Scientist: The target is a WXG100 family type VII secretion target from Streptomycetaceae: MSDMGISVTYSGLTTAADGIGTSAQHIASHLEDVKQHVNRVVATWEGAAKEAYAPKQAEWNRHAAHLHETLLKVEKAVREAAEHYHHTDKRNADRWR

The starting design is a 63-residue minibinder: DDEYEEKLKESFKIVRDLSEAAIKAPGDDEEEREVFRQLFERIFRDLGAVKRILRIIKKKKSR

Co-folded model of the target and the binder:
């Protein structure tokens, strides 16, 4: 340990994780807006065109979900990194006698 | 970390391209295309913020 900046690093990482979580929710909301926009356009379609779109919608839904899930995994990873630094700092402090 | 950035970029591009193909069907108009463009611009900006956070963490990890 070269300095006592770990609590600042902990606070900085938890703030970053919170920001990622907020961005994830904004993105999920915007993706839902896009989905509704596309659905409104497709609702005017008939027959074969509408049927051909169904697998494209499924593909869209999968990749939109994957984007959101990846953002949540990033948030979790950053939050776990913050907790790891918090644990390491506390353990080192306890070793002083 | 690089894996997360690539996954975000790939998924964003696929979602954007599929959405663009759908709204370019006959009968759409410029106002709807502009709403679509603005929504994806906001998504791209938020992804940029996440990417910057990942790079900061990577730099601290290498120290």
């Amino acid at each position: 340990m070269s300095d006592m900046g770990i609590s600042v690093t902990y606070s900085g990482l938890t703030t970053a994780a919170d920001g990622i979580g907020t961005s994830a929710q904004h993105i999920a909301s915007h993706l839902e807006d896009v989905k509704q926009h596309v659905n409104r356009v497709v609702a005017t379609w008939e027959g074969a065109a509408k049927e051909a779109y169904a697998p494209k919608q499924a593909e869209w839904n999968r990749h939109a979900a994957h984007l959101h899930e990846t953002l949540l995994k990033v948030e979790k990873a950053v939050r776990e990194a913050a907790e790891h630094y918090h644990h390491t700092d506390k353990r080192n402090a306890d070793r002083w006698r | 970390d690089d894996e997360y950035e690539e996954k975000l970029k790939e998924s964003f591009k696929i979602v954007r391209d599929l959405s663009e193909a759908a709204i370019k069907a006959p009968g759409d108009d410029e106002e709807e295309r502009e709403v679509f463009r603005q929504l994806f611009e906001r998504i791209f900006r938020d992804l940029g913020a996440v990417k910057r956070i990942l790079r900061i963490i990577k730099k601290k990890k290498s120290r």

What does the site look like?

Colleague: It is mostly helical, with hydrophobic residues such as the target's Ile27, Val34, Trp60, Leu67 and Leu71 among several histidines. The binder lays two helices along it, joined by a loop. None of these binders has been made or tested, so structures and outcomes alike are computed.

Scientist: The first step changes phenylalanine 40 to tyrosine, isoleucine 43 to tyrosine and leucine 47 to glycine in the binder's second helix. What happens?

Colleague: Phe40 touches target Val34, while Ile43 and Leu47 together cover target Ile27, His30, Leu31, Leu67 and Leu71. The step is predicted to weaken binding greatly. No reliable pose emerges; plausibly glycine leaves a cavity and loosens the helix, while the tyrosines crowd a nonpolar surface.

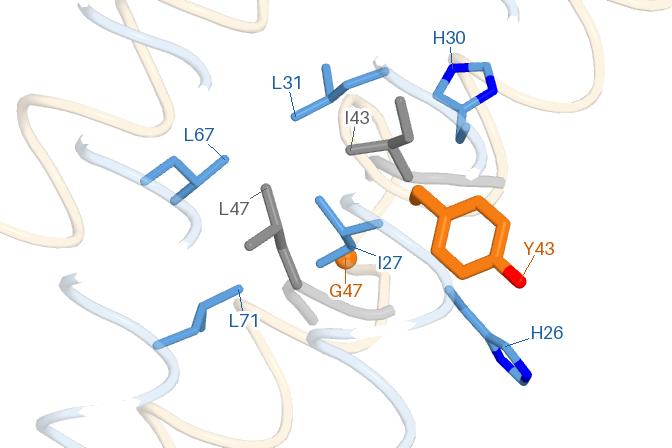
Isoleucine 43 to tyrosine and leucine 47 to glycine, with old side chains gray, new ones orange, and target residues including Ile27, Leu31 and Leu67 blue. Only one of the repeated predictions is pictured each time, with dashes for its possible hydrogen bonds; the description keeps to bonds found in a majority of the models.

Scientist: Each step builds on the incumbent, the best design so far, which is still the start. What about lysine 7 to leucine, alanine 22 to valine and alanine 25 to serine?

Colleague: Lys7 and Ala22, in the first helix, meet target His66 and Val38 respectively, and the loop's Ala25 meets target Trp45. Binding is predicted to weaken. The binder's placement is uncertain, so contacts cannot explain why.

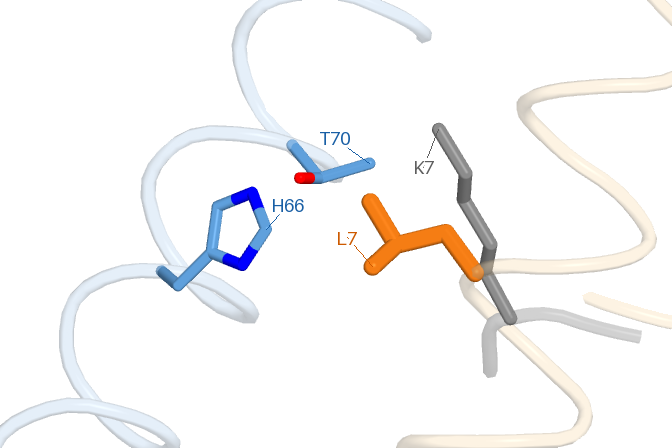
Lysine 7 to leucine, beside target His66 and Thr70.

Scientist: And isoleucine 14 to leucine, serine 19 to threonine and phenylalanine 40 to histidine?

Colleague: Ile14 rests against target His63, Ser19 hydrogen-bonds to target Trp60, and Phe40 covers target Val34. These replacements are predicted to weaken binding sharply. There is no dependable structure, though polar histidine may be a poor partner for valine.

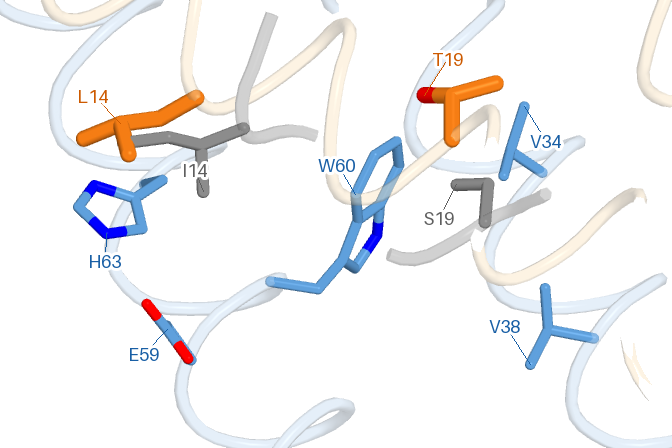
Isoleucine 14 to leucine and serine 19 to threonine, near target Trp60 and His63.

Scientist: What comes of glutamate 32 to leucine with arginine 42 to tryptophan?

Colleague: These charged second-helix residues lie against target His37 and His30 respectively. A large weakening is predicted, without a settled pose. Those histidines may prefer flexible, polar neighbours.

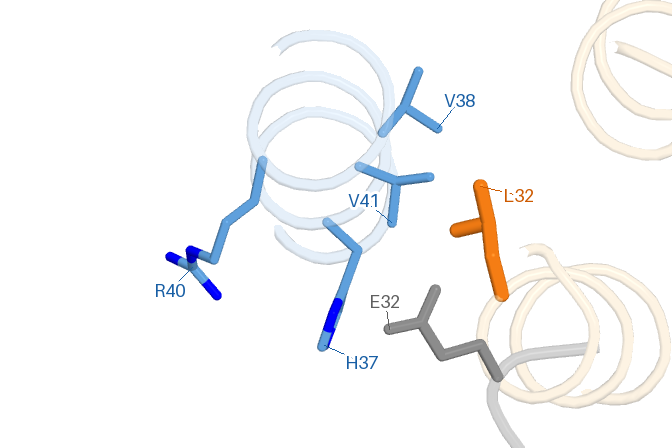
Glutamate 32 to leucine, with target His37, Arg40 and Val41.

Scientist: How about leucine 18 to histidine and isoleucine 57 to asparagine?

Colleague: Leu18, in the first helix, contacts target Lys56, Glu59 and Trp60. Ile57, late in the second, contacts target Leu13 and Val78. The pair is predicted to weaken binding. The geometry is unresolved, but both polar replacements probably sacrifice hydrophobic contact.

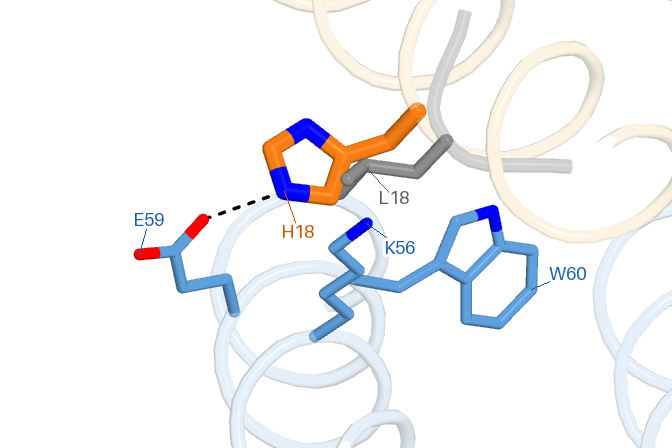
Leucine 18 to histidine, beside target Lys56, Glu59 and Trp60.

Scientist: Take isoleucine 14 to leucine, glutamate 32 to tyrosine and arginine 42 to methionine.

Colleague: The originals touch target His63, His37 and His30, in that order. Predicted binding weakens severely, and no clear arrangement forms. The same two charges are lost again, which hints that at least one is useful.

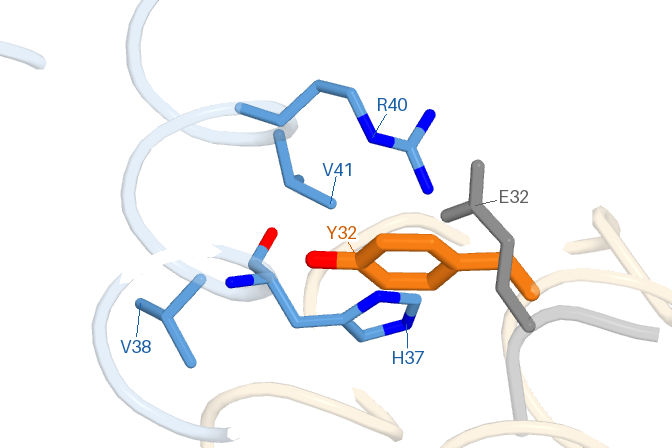
Glutamate 32 to tyrosine, laid onto the earlier design's pose near target His37 and Arg40.

Scientist: What does phenylalanine 40 to leucine do alongside arginine 42 to glutamate?

Colleague: Phe40 adjoins target Val34, and Arg42 adjoins target His30. This is predicted to weaken binding substantially. Without a trustworthy pose, I can only suggest that leucine fills less space or that glutamate repels the target's Asp33.

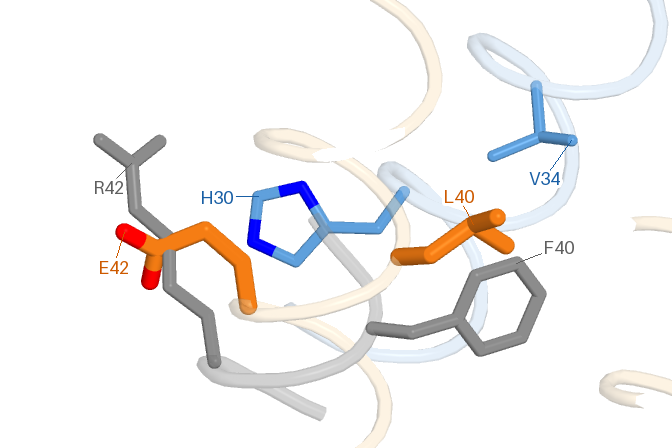
Arginine 42 to glutamate and phenylalanine 40 to leucine, with target His30 and Val34.

Scientist: And leucine 8 to valine with leucine 39 to threonine?

Colleague: Leu8 reaches target Leu67, Thr70 and Leu71 from the first helix; Leu39 reaches target His30, Asp33 and Val34 from the second. Binding is expected to weaken greatly. The complex is poorly defined, perhaps because the shorter side chains fall short of those surfaces.

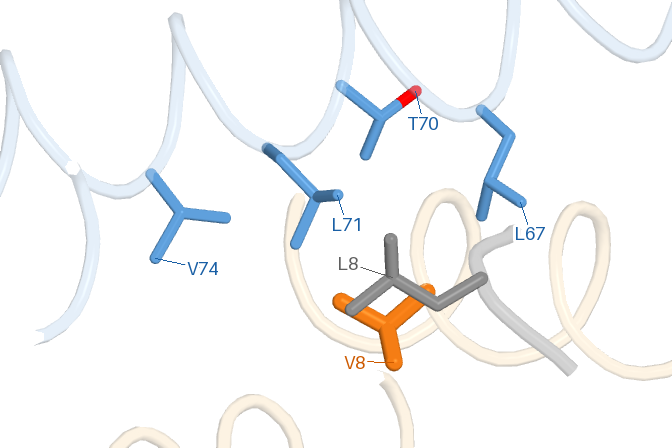
Leucine 8 to valine, overlaid on the earlier pose beside target Leu67, Thr70 and Leu71.

Scientist: Next comes alanine 22 to phenylalanine with leucine 54 to glutamate.

Colleague: Ala22 faces target Val38, and the second helix's Leu54 faces target Val74. The prediction is much weaker binding, with no credible placement. The ring may be too bulky, and burying a carboxylate against valine would be costly.

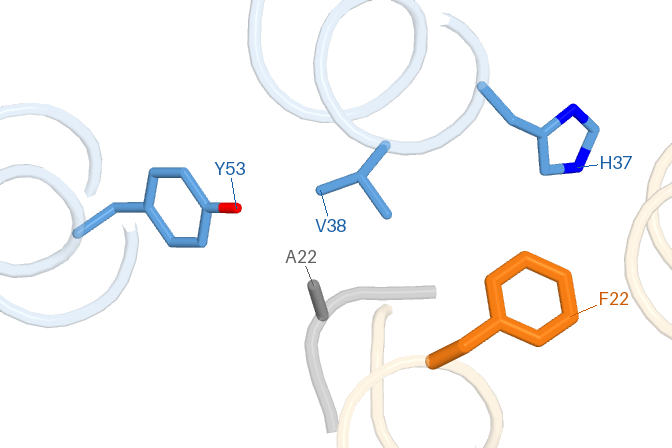
Alanine 22 to phenylalanine, superimposed on the earlier pose near target His37, Val38 and Tyr53.

Scientist: What about leucine 18 to tyrosine and phenylalanine 40 to tryptophan?

Colleague: Leu18 lies against target Lys56, Glu59 and Trp60, and Phe40 against target Val34. The step is predicted to weaken binding. Tyr18 hydrogen-bonds to target Glu59 but leaves Lys56, and Trp40 adds target Leu31. Contacts shift around the binder's loop, and its Ile43 loses target Ile27. The larger rings may gain local contacts at the expense of the overall fit.

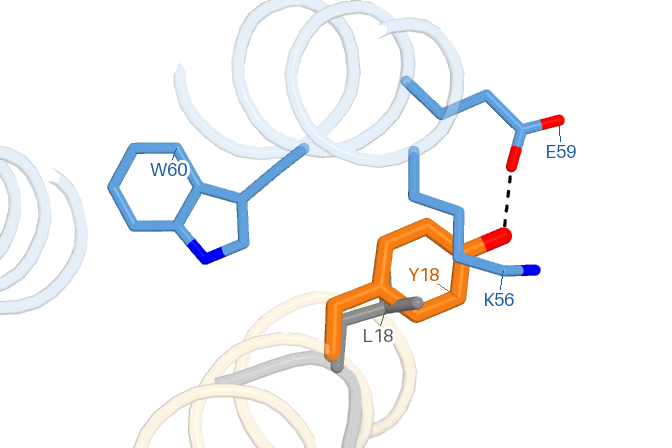
Leucine 18 to tyrosine, with target Lys56, Glu59 and Trp60.

Scientist: Then leucine 8 to methionine, leucine 18 to tryptophan and isoleucine 43 to tyrosine?

Colleague: The originals occupy the patches around target Leu67, Trp60 and Ile27 respectively. Modelled binding weakens. The pose is doubtful, though the aromatic replacements may overfill spaces suited to aliphatic side chains.

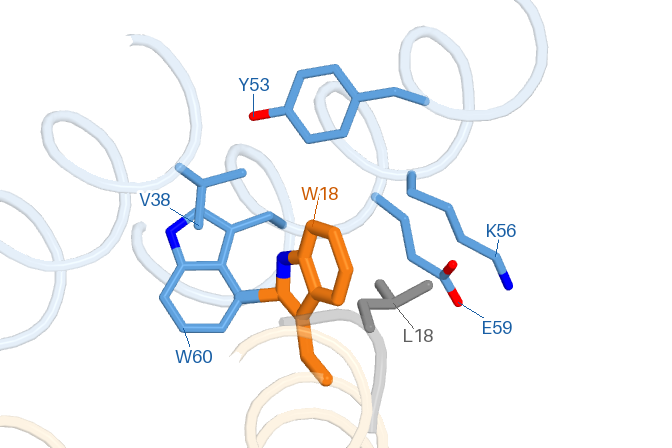
Leucine 18 to tryptophan, near target Tyr53, Lys56 and Trp60.

Scientist: What follows from phenylalanine 12 to glutamate and lysine 61 to glutamate?

Colleague: Phe12, in the first helix, only grazes target Leu67, and Lys61, near the binder's end, has no consistent partner. Together the replacements are predicted to weaken binding sharply. No firm pose results, and contacts explain little; losing Phe12 might disturb the binder's own fold.

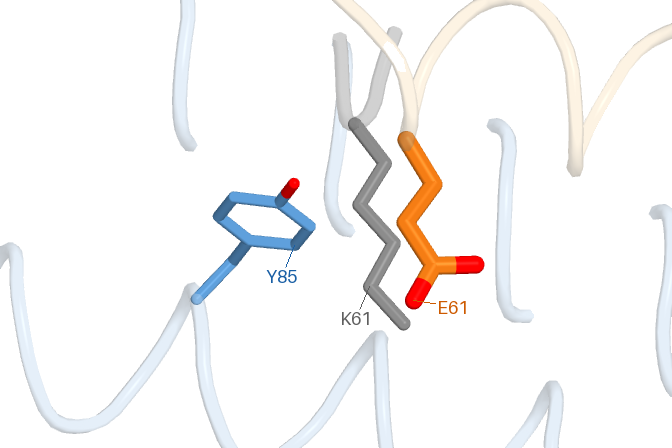
Lysine 61 to glutamate, laid onto the earlier pose with target Tyr85.

Scientist: And aspartate 29 to glutamine with phenylalanine 36 to leucine?

Colleague: Asp29, in the loop, makes no lasting target contact, while Phe36, in the second helix, touches target Val34. This step is predicted to strengthen binding greatly, and both replacements enter the incumbent. Leu36 keeps target Val34, and Gln29 brushes target Val41. Binder Ile23 and Glu32 also gain that Val41, while binder Ala22 moves from target Val38 to Tyr53. The smaller leucine may let this end settle closer, although removing the loop's charge could matter too.

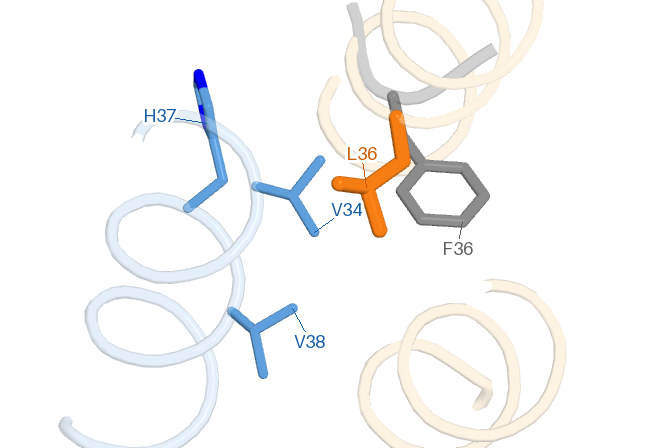
Phenylalanine 36 to leucine, beside target Val34, His37 and Val38.

Scientist: From that incumbent, what about leucine 8 to methionine, alanine 22 to lysine and isoleucine 23 to leucine?

Colleague: Leu8 meets target Leu67, Thr70 and Leu71, Ala22 meets target Tyr53, and Ile23 meets target Val41. Binding is predicted to weaken greatly. Yet those contacts survive, and Lys22 adds target Val38 and a hydrogen bond to target Gln57. The contacts don't explain the loss, though confining a charged lysine may be costly.

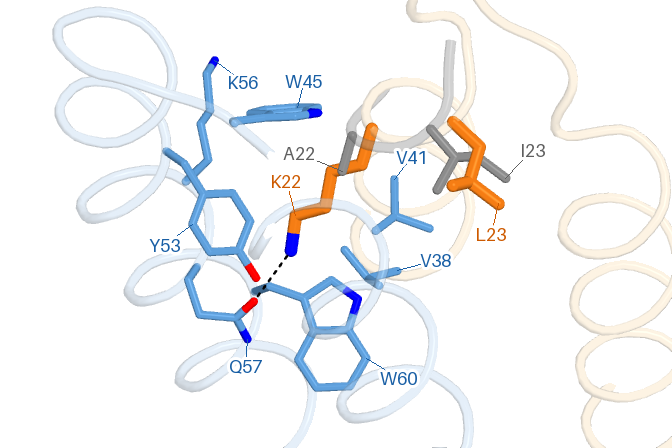
Alanine 22 to lysine and isoleucine 23 to leucine, with target Val38, Val41, Tyr53 and Gln57.

Scientist: How do leucine 18 to phenylalanine and isoleucine 43 to leucine fare?

Colleague: Leu18 sits by target Lys56, Glu59 and Trp60, and Ile43 by target Ile27, His30 and Leu31. Computed binding weakens steeply, leaving no reliable pose. Both replacements stay hydrophobic, so shape probably matters at one or both positions.

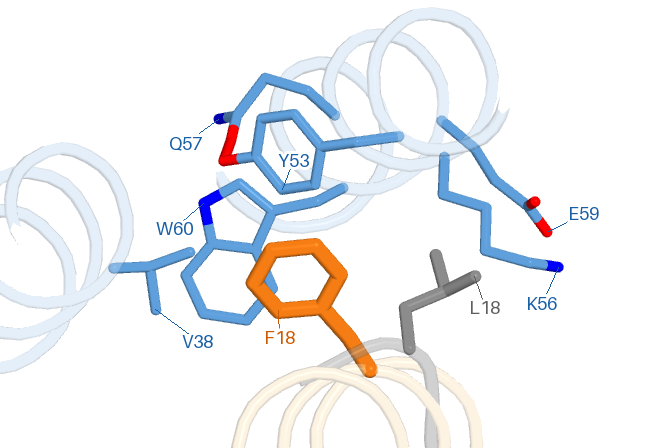
Leucine 18 to phenylalanine, near target Lys56, Glu59 and Trp60.

Scientist: Consider serine 11 to threonine, valine 15 to isoleucine and leucine 18 to phenylalanine.

Colleague: Along the first helix, Ser11 touches target Leu67, Val15 touches target Trp60, His63 and Ala64, and Leu18 shares that Trp60. A large weakening is predicted. All three keep their partners and Ile15 adds target Leu67, but binder Leu47 loses target Leu71. Extra bulk on one helix may displace the other.

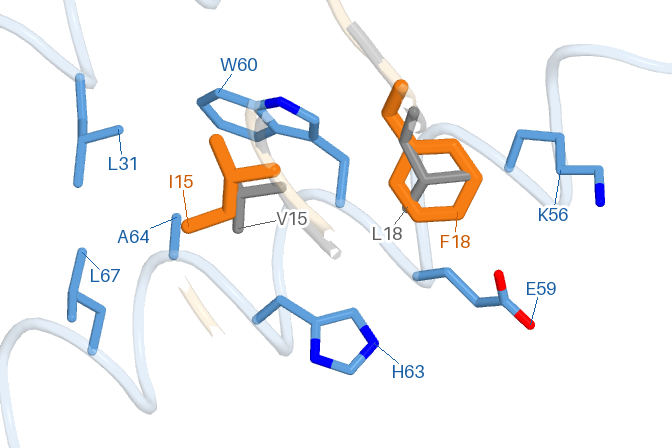
Valine 15 to isoleucine and leucine 18 to phenylalanine, with target Trp60, His63 and Leu67.

Scientist: What about leucine 8 to isoleucine, valine 15 to isoleucine and isoleucine 57 to valine?

Colleague: Leu8 covers target Leu67, Thr70 and Leu71; Val15 covers target Trp60, His63 and Ala64; Ile57 covers target Leu13 and Val78. The combination is predicted to strengthen binding and becomes the incumbent. Ile8 keeps the same partners, and Ile15 adds target Leu31 and Leu67. Val57 gives up target Leu13, while binder Ile53 gains target Val78. Small aliphatic adjustments plausibly improve the fit, but no single replacement can take the credit.

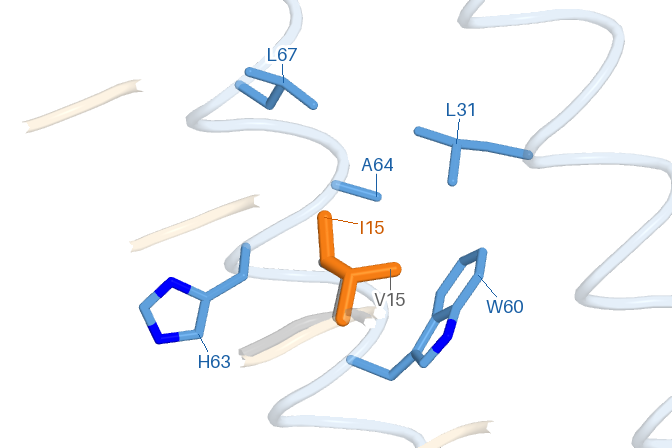
Valine 15 to isoleucine, among target Leu31, Trp60, His63, Ala64 and Leu67.

Scientist: And leucine 18 to phenylalanine, serine 19 to isoleucine and aspartate 46 to glutamine?

Colleague: Leu18 lies against target Lys56, Glu59 and Trp60, Ser19 hydrogen-bonds to that tryptophan, and the second helix's Asp46 touches target Ser23 and Ile27. These replacements are predicted to weaken binding severely. Phe18 shifts toward target Val34, Val38 and Tyr53, Ile19 trades the hydrogen bond for target Val34, and Gln46 hydrogen-bonds to target His26. Binder Ile15 loses target His63, Ala64 and Leu67, suggesting that the first helix is pushed out of place.

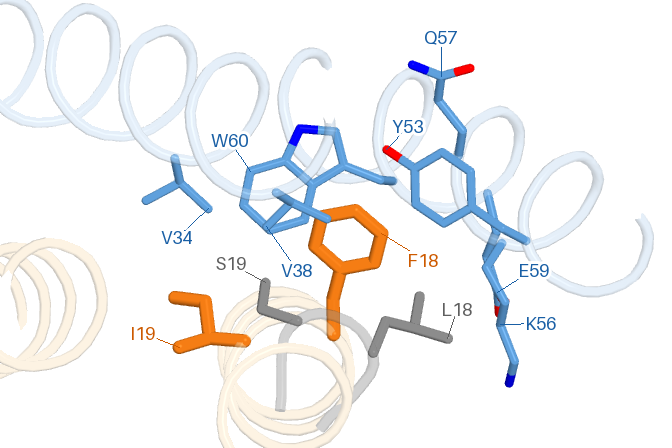
Leucine 18 to phenylalanine and serine 19 to isoleucine, with target Val34, Val38, Tyr53 and Trp60.

Scientist: Which design comes out best overall?

Colleague: The incumbent carrying Ile8, Ile15, Gln29, Leu36 and Val57, which is predicted to bind far more strongly than the start and has a confidently modelled interface: DDEYEEKIKESFKIIRDLSEAAIKAPGDQEEEREVLRQLFERIFRDLGAVKRILRIVKKKKSR

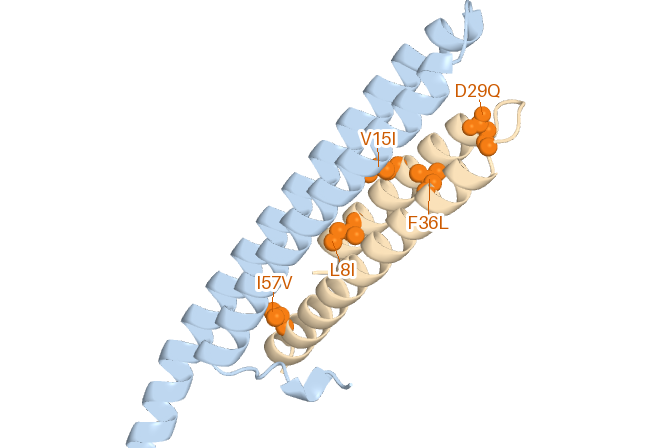
The final complex, with the target pale blue, the binder pale orange and side chains that differ from the start as orange spheres.

Scientist: So what does this target want from a binder?

Colleague: The predictions favor two helices with closely fitted, mostly aliphatic faces. On the binder's first helix, Ile8, Ile15 and Leu18 cover the target from Leu71 to Trp60, with Ser19 supplying a hydrogen bond and Ala22 staying small. On the second, Leu36, Leu39 and Phe40 surround target Val34, Ile43 and Leu47 cover target Ile27, and Leu54 and Val57 meet target Val74 and Val78. Polar residues suit the binder's positions 29, 32 and 42, near target Val41, His37 and His30.

The predictions disfavor rings at binder position 18, extra bulk at 22 and 43, and polar groups or glycine within the hydrophobic face. A new hydrogen bond does not guarantee a gain. Because every step combines replacements, these preferences are inferences from patterns across the steps.